Substitutions in a minibinder against a bacterial acyl-CoA thioester hydrolase

An arginine projected from an exposed β-strand of the target, a bacterial acyl-CoA thioester hydrolase, placing a positive charge between a tyrosine and a phenylalanine in the chain. The binder was a 74-residue miniprotein. All structures and binding effects described here were computed, and none was measured.

Target sequence: MDEAKHKHIHRCTCRVLYGDTDAAGIVYNANYLRYFEIGRTELMREWVCSYRDIERMGIVLPVTECYTRFKAPAFYDDLLVIETTVSELKKLTCRFNYRICRHDPEAERLQLLVKGYSVHASVTREGKLTPLPVDIVEKLQSVLS

Starting binder: VEEELLEIEGTTVDSPAKGRIRVEDARIVEEDGEEWVRFKLRAGNDVMTSEYLLEYPLSLAEMLAQAIEGFANQ

This is the structural model for those sequences.
């Protein structure tokens, strides 16, 4: 079982494709938001429930705030490790933190390229704020970091 | 760099996915011994307003217009 000090970091990988990059092979900065989405999508699927299942309950989780700090570029054919945490849970919102890292196979180390967070509001399809169901809140609380 | 910030402050960009995007609060900030270009993109629709806060290394300040255009096209 998790202790209060244990950090729950979700990790998944993504290969940078030509479609992600400009003519020089540098990832367009906005694609990092797509990498954030990949990370939180897989975190939710694995630890909570899929966004598709949440939508079937009549709830959507739009982004209300997103922060991105670009420390270094990613390049075509980099292997990215997307580290995602649930960093804050409130009655009507949740927050994910992200670190996008390049895997260096020679050093077996991760180089931080981009960090940020996103804040999501829980709303009905009509746009009215609504709390998440209790069982989803409990699962998010169990992995809160 | 200040000239690039003045040029982007208050500009708008249309995005198929995000609607009308307005650039706000473009400035240089210092954090953890480093200088960053920070600006906000405010995008809104009839349901909710979203804010995107972006920080780039000072060395990339000349490319801010390209970065904003790239964001709008995602």
């Amino acid at each position: 079982m998790d202790e209060a000090k244990h950090k729950h970091i979700h990790r998944c990988t993504c290969r940078v494709l030509y479609g992600d990059t400009d003519a020089a092979g540098i990832v367009y900065n906005a694609n990092y938001l797509r990498y954030f989405e990949i990370g939180r999508t897989e975190l939710m699927r694995e630890w909570v429930c899929s966004y598709r299942d949440i939508e079937r309950m009549g709830i959507v989780l739009p982004v209300t705030e997103c922060y991105t700090r670009f420390k270094a570029p990613a390049f075509y054919d980099d292997l990215l490790v997307i580290e995602t945490t649930v960093s804050e849970l409130k009655k009507l919102t949740c927050r994910f933190n992200y670190r996008i890292c390049r895997h260096d196979p020679e050093a077996e180390r991760l180089q931080l390229l981009v960090k940020g967070y996103s804040v999501h509001a829980s709303v009905t399809r009509e746009g009215k704020l609504t709390p998440l169901p209790v069982d989803i809140v409990e699962k998010l609380q169990s992995v809160l970091s | 760099v200040e000239e690039e910030l003045l040029e982007i402050e208050g500009t708008t960009v249309d995005s198929p996915a995000k609607g009308r995007i307005r650039v706000e609060d473009a400035r240089i900030v210092e954090e953890d011994g480093e200088e960053w270009v920070r600006f906000k993109l405010r995008a809104g629709n009839d349901v909710m307003t979203s804010e995107y806060l972006l920080e780039y290394p000072l060395s990339l300040a000349e490319m801010l217009a390209q970065a904003i255009e790239g964001f709008a096209n995602q």

In the starting model, the binder's fifth strand paired with the target strand from Thr64 to Phe70, which carried that arginine, Arg69. The binder's C-terminal end rested against target helix residues Ala30 and Leu33. Each variant was made from, and compared with, the best design so far, called the parent.

The first variant was p.Glu55Asp. Binder Glu55 formed a salt bridge with target Arg69, hydrogen-bonded to target Tyr67 and paired with the target backbone at Thr68 and Phe70. The variant ranked higher and became the parent. Aspartate kept all these contacts, so they did not explain the gain, although a shorter side chain may lose less freedom on binding.

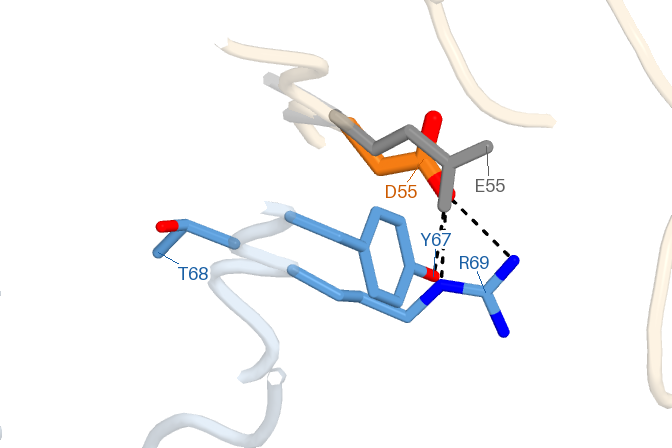
Binder p.Glu55Asp beside target Tyr67, Thr68 and Arg69, with the old side chain gray, the new one orange and target residues blue. Dashes in these pictures mark polar contacts in a single prediction; some don't hold up in repeat predictions, and the text doesn't count them.

In p.Leu54Ile + p.Asp55Thr + p.Phe71Leu, the replaced leucine had lain against target Phe70, the aspartate against Arg69 and the phenylalanine against Leu33. This combination was predicted to bind far worse, with no reliable placement on the target. Losing the charge at 55 was a plausible cause, but the three effects could not be separated.

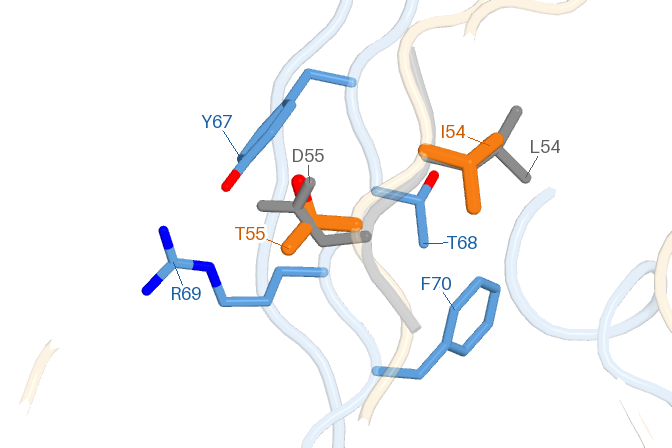
Binder p.Asp55Thr and p.Leu54Ile near target Tyr67, Thr68, Arg69 and Phe70.

Next came p.Asp32Tyr + p.Glu51Lys + p.Leu53Pro. Binder Asp32 formed salt bridges with target Arg69 and Lys115, while Glu51 and Leu53 paired with the target backbone. The variant ranked far lower, and its binding mode was uncertain. Proline lacks the amide hydrogen used in strand pairing, though either charge change could also have contributed.

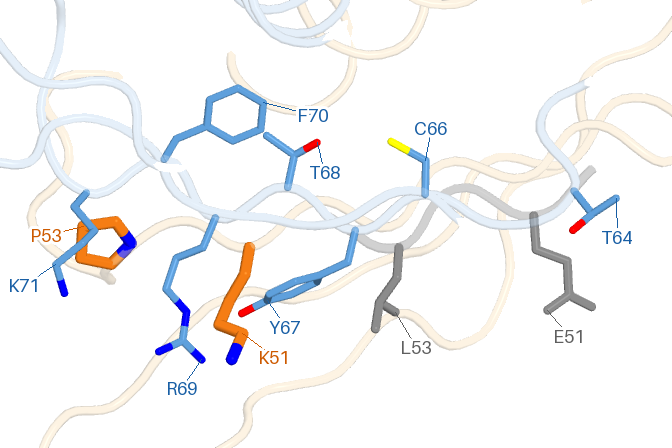
Binder p.Glu51Lys and p.Leu53Pro, overlaid on the parent's pose, along the target strand from Thr64 to Lys71.

The substitution p.Gln74Arg altered the binder's terminal residue, which leaned on target Ala30. It was predicted to be harmless but no help, and the parent stayed. Arginine made the same contact and found no partner for its charge.

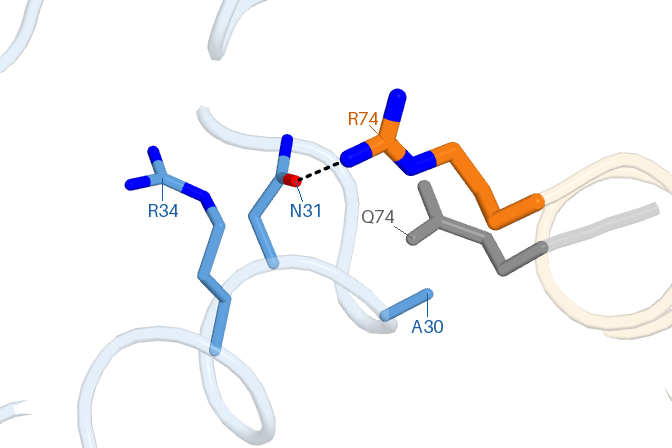
Binder p.Gln74Arg near target Ala30, Asn31 and Arg34.

With p.Glu31Trp + p.Asp32Met + p.Met48Gln, the binder exchanged two acids that paired with target Arg69, one also reaching Lys115, and a methionine touching Pro62. A much weaker binder was expected, and no dependable complex emerged. The missing acids probably mattered, though neither was changed alone here.

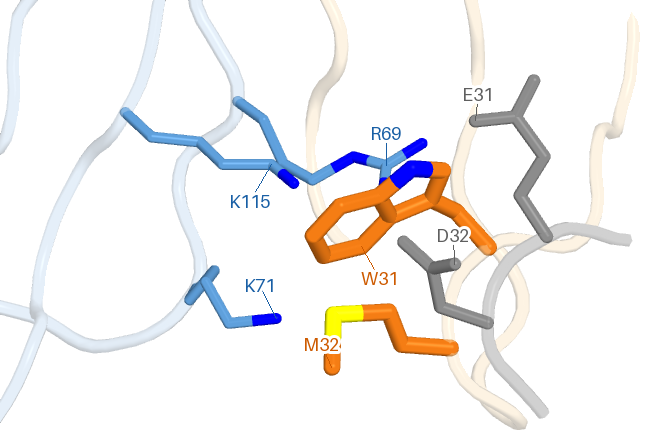
Binder p.Glu31Trp and p.Asp32Met, overlaid on the parent's pose, near target Arg69, Lys71 and Lys115.

The variant p.Ser50Ala + p.Glu51Ile + p.Leu60Glu followed. Binder Ser50 hydrogen-bonded to the backbone of target Val63 and touched Thr64, Glu51 paired with Thr64 and Cys66, and Leu60 had no lasting contact. Together the substitutions were predicted to be helpful, and all three were carried forward. Ala50 kept only the Thr64 contact, Ile51 preserved the pairing, and Glu60 stayed clear of the target. Isoleucine favors strands and removed a negative charge near target Glu65, a possible but untested explanation.

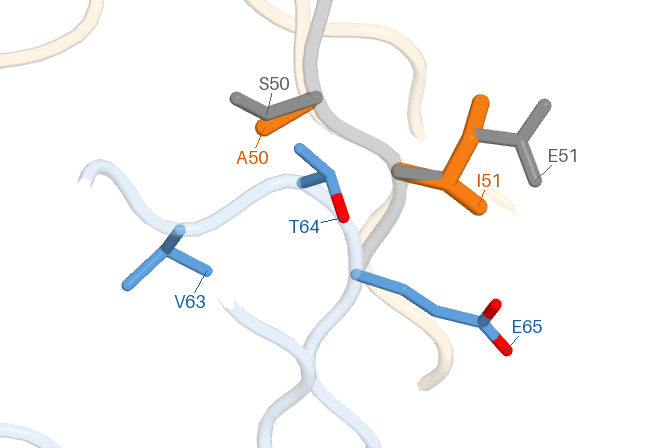
Binder p.Glu51Ile and p.Ser50Ala opposite target Val63, Thr64 and Glu65.

In the binder's second helix, p.Ala67Tyr replaced a small residue that made no persistent contact with the target. This variant was predicted to bind better and became the parent. The new ring packed against target Asn29, Ala30 and Phe70, apparently filling space between the target's helix and strand. Binder Gln74 also gained a hydrogen bond to target Asn31.

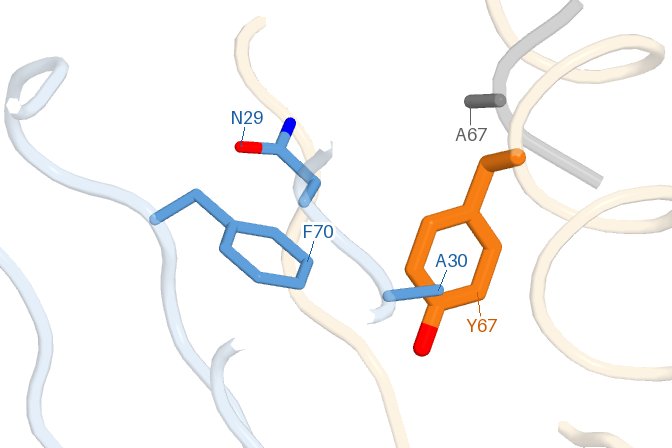
Binder p.Ala67Tyr with target Asn29, Ala30 and Phe70.

Binder Leu53, changed by p.Leu53Ala, paired with the backbone of target Cys66 and Thr68 and touched target Tyr67. The variant ranked about level with the parent and was not kept. Alanine retained those contacts, suggesting that this position contributed mainly through its backbone.

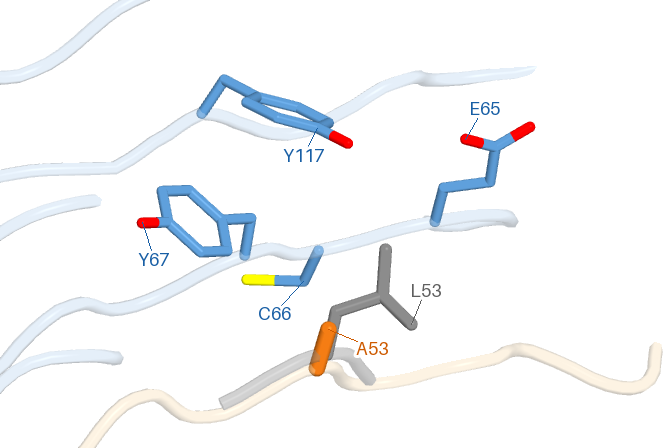
Binder p.Leu53Ala near target Glu65, Cys66, Tyr67 and Tyr117.

The substitution p.Trp36Phe changed a binder ring that lay across target Arg69 and Lys71. It was predicted to be very harmful. Phenylalanine packed on Arg69 alone, binder Asp32 lost its salt bridge to that arginine, and a new bridge from binder Glu34 to Lys71 did not compensate. The broader indole probably covered both long basic side chains better.

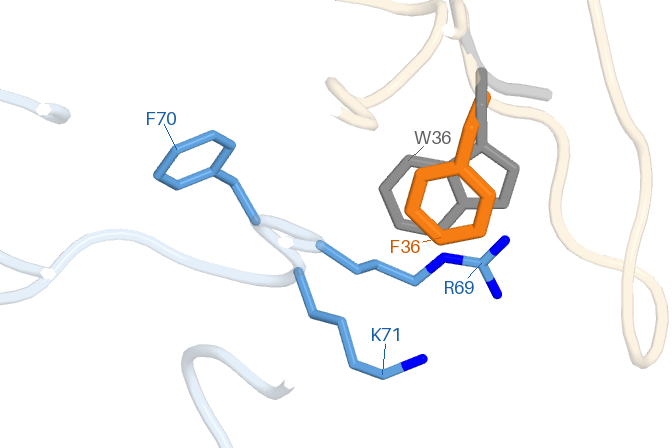
Binder p.Trp36Phe with target Arg69, Phe70 and Lys71.

Then p.Glu31Lys reversed the charge of a binder residue salt-bridged to target Arg69. Predicted binding was far worse, and the variant could not be placed with confidence. This single substitution implicated position 31 directly, most likely because attraction had become repulsion.

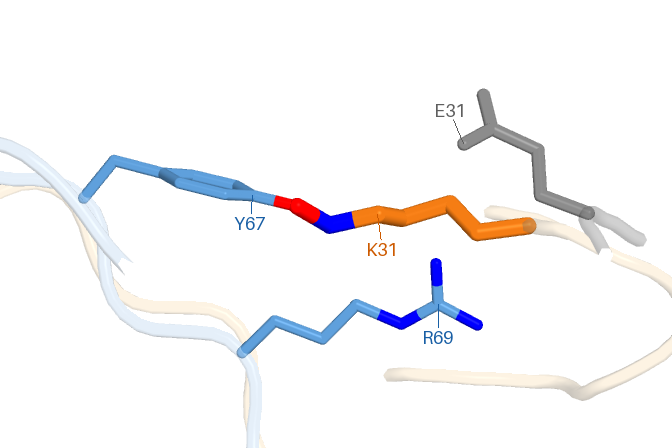
Binder p.Glu31Lys near target Tyr67 and Arg69.

In p.Asp55Asn, an amide of similar size replaced the binder acid that engaged target Arg69 and Tyr67. The variant ranked far below the parent. Asparagine kept the strand pairing and packing and hydrogen-bonded to the Thr68 backbone, but lost the salt bridge and the hydrogen bond to Tyr67. Shape alone was apparently insufficient without the negative charge.

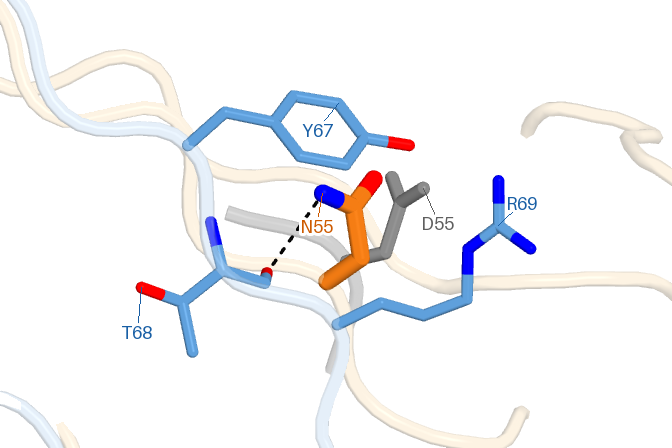
Binder p.Asp55Asn beside target Tyr67, Thr68 and Arg69.

The substitution p.Gln74Leu returned to the binder's terminus, where glutamine now hydrogen-bonded to target Asn31 and the Ala30 backbone. Predicted binding was essentially unchanged, so glutamine stayed. Leucine traded those bonds for packing on target Ala30, Leu33 and Arg34. As with arginine, the position seemed tolerant.

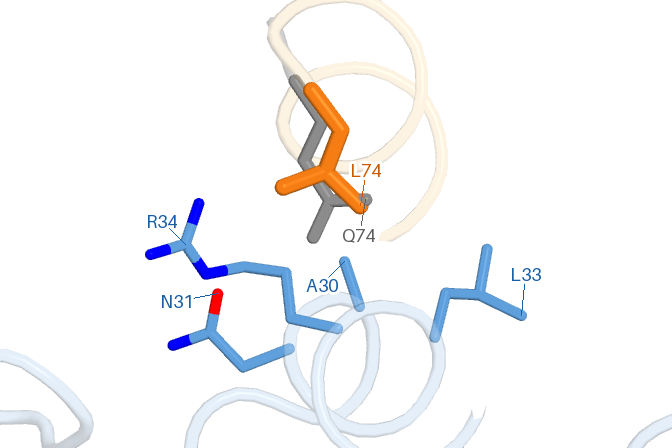
Binder p.Gln74Leu with target Ala30, Asn31, Leu33 and Arg34.

Before p.Met48Leu + p.Leu53Trp + p.Pro57Ser, binder Met48 grazed target Pro62 and Val123, Leu53 paired with the target strand, and Pro57 touched Phe70. The variant was expected to be a far weaker binder. Its modelled pose shifted: Leu48 met target Leu33 and Cys66, Trp53 met Lys71 and Ala72, and Ser57 brushed Ile26. Position 53 lost its backbone pairing, perhaps through tryptophan's bulk, although no substitution could be singled out.

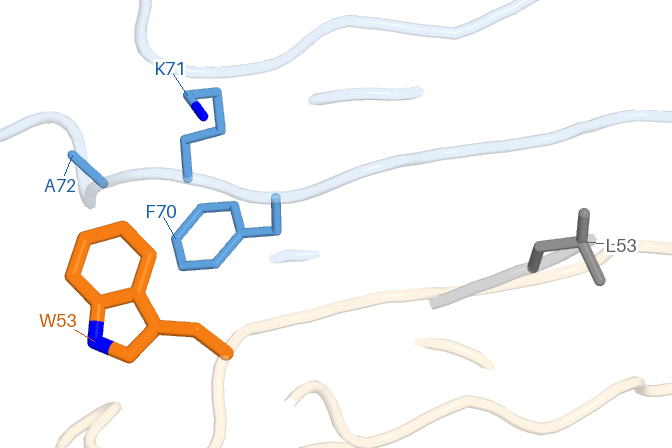
Binder p.Leu53Trp near target Phe70, Lys71 and Ala72, with the parent overlaid on the variant's pose.

Binder Ala50 sat against target Thr64 when p.Ala50Gln was tried. The variant ranked lower. Glutamine hydrogen-bonded to the target Val63 backbone, as serine once had, but lost the Thr64 packing that both smaller residues made. A compact side chain seemed to fit better.

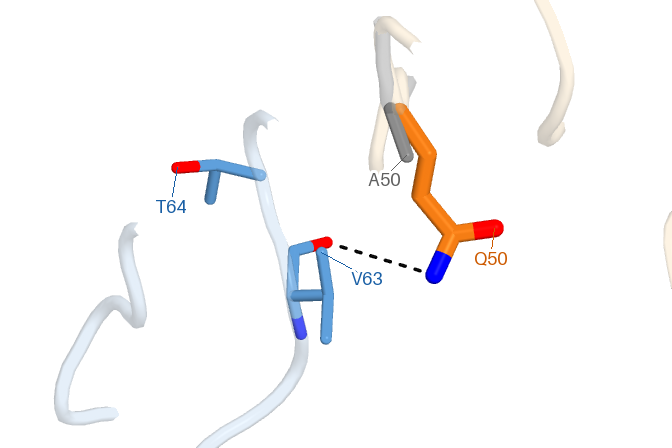
Binder p.Ala50Gln beside target Val63 and Thr64.

The pair p.Glu31Trp + p.Asp32Tyr put aromatic rings in place of two binder acids, each salt-bridged to target Arg69. It was predicted to be strongly harmful, leaving no trustworthy pose. Rings can stack on arginine, but here they apparently could not stand in for the charges.

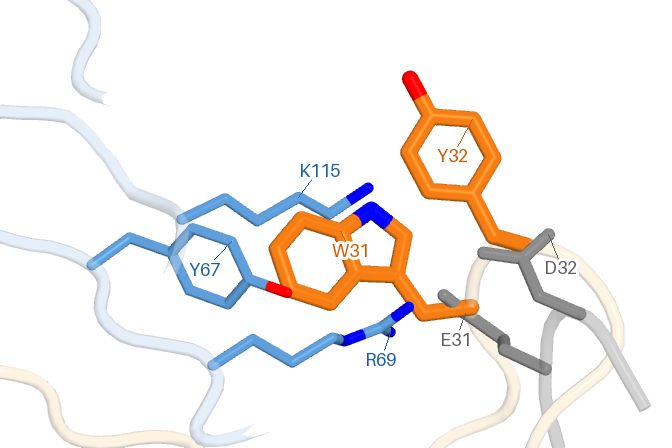
Binder p.Glu31Trp and p.Asp32Tyr, overlaid on the parent's pose, near target Tyr67, Arg69 and Lys115.

In p.Lys18Arg + p.Glu31Asp, the binder's lysine had no stable target contact, and the glutamate paired with target Arg69. This variant was expected to be a stronger binder and was kept. Asp31 retained the salt bridge and added packing on Arg69, while Arg18 just reached target Leu33. A closer fit to Arg69 may have helped, but neither substitution was tested alone.

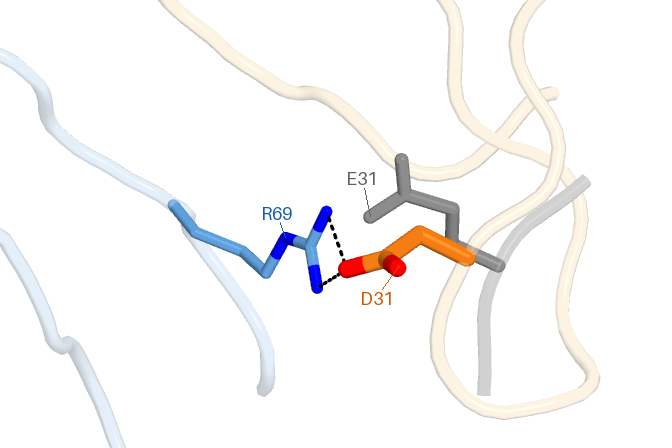
Binder p.Glu31Asp with target Arg69.

That variant was the best overall, ranking far above the start with a confidently predicted interface. It carried p.Lys18Arg + p.Glu31Asp + p.Ser50Ala + p.Glu51Ile + p.Glu55Asp + p.Leu60Glu + p.Ala67Tyr.

Final binder: VEEELLEIEGTTVDSPARGRIRVEDARIVEDDGEEWVRFKLRAGNDVMTAIYLLDYPLSEAEMLAQYIEGFANQ

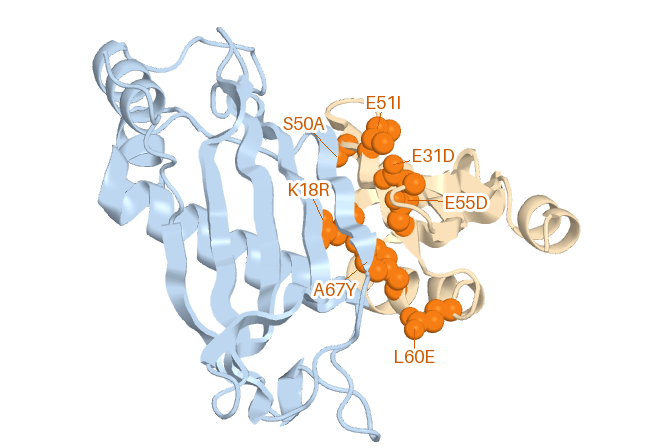
The final complex, with the target pale blue, the binder pale orange and side chains that differ from the start as orange spheres.

The predictions favored a binder that surrounded target Arg69 with acids at positions 31, 32 and 55 and covered Arg69 and Lys71 with Trp36. Aspartate was preferred at 55, whereas the evidence for aspartate at 31 and an acid at 32 came only from combined substitutions. They also favored intact backbone pairing through binder positions 51, 53 and 55, a small residue at 50, and tyrosine at 67 against target Asn29, Ala30 and Phe70. Binder Tyr52, Tyr56 and Phe71 supplied further aromatic packing but were never changed alone. Position 74 tolerated variety, and 53 accepted alanine. The predictions argued against removing or reversing the negative charges around Arg69, shrinking Trp36 or lengthening residue 50, and, less certainly, against proline or tryptophan at 53.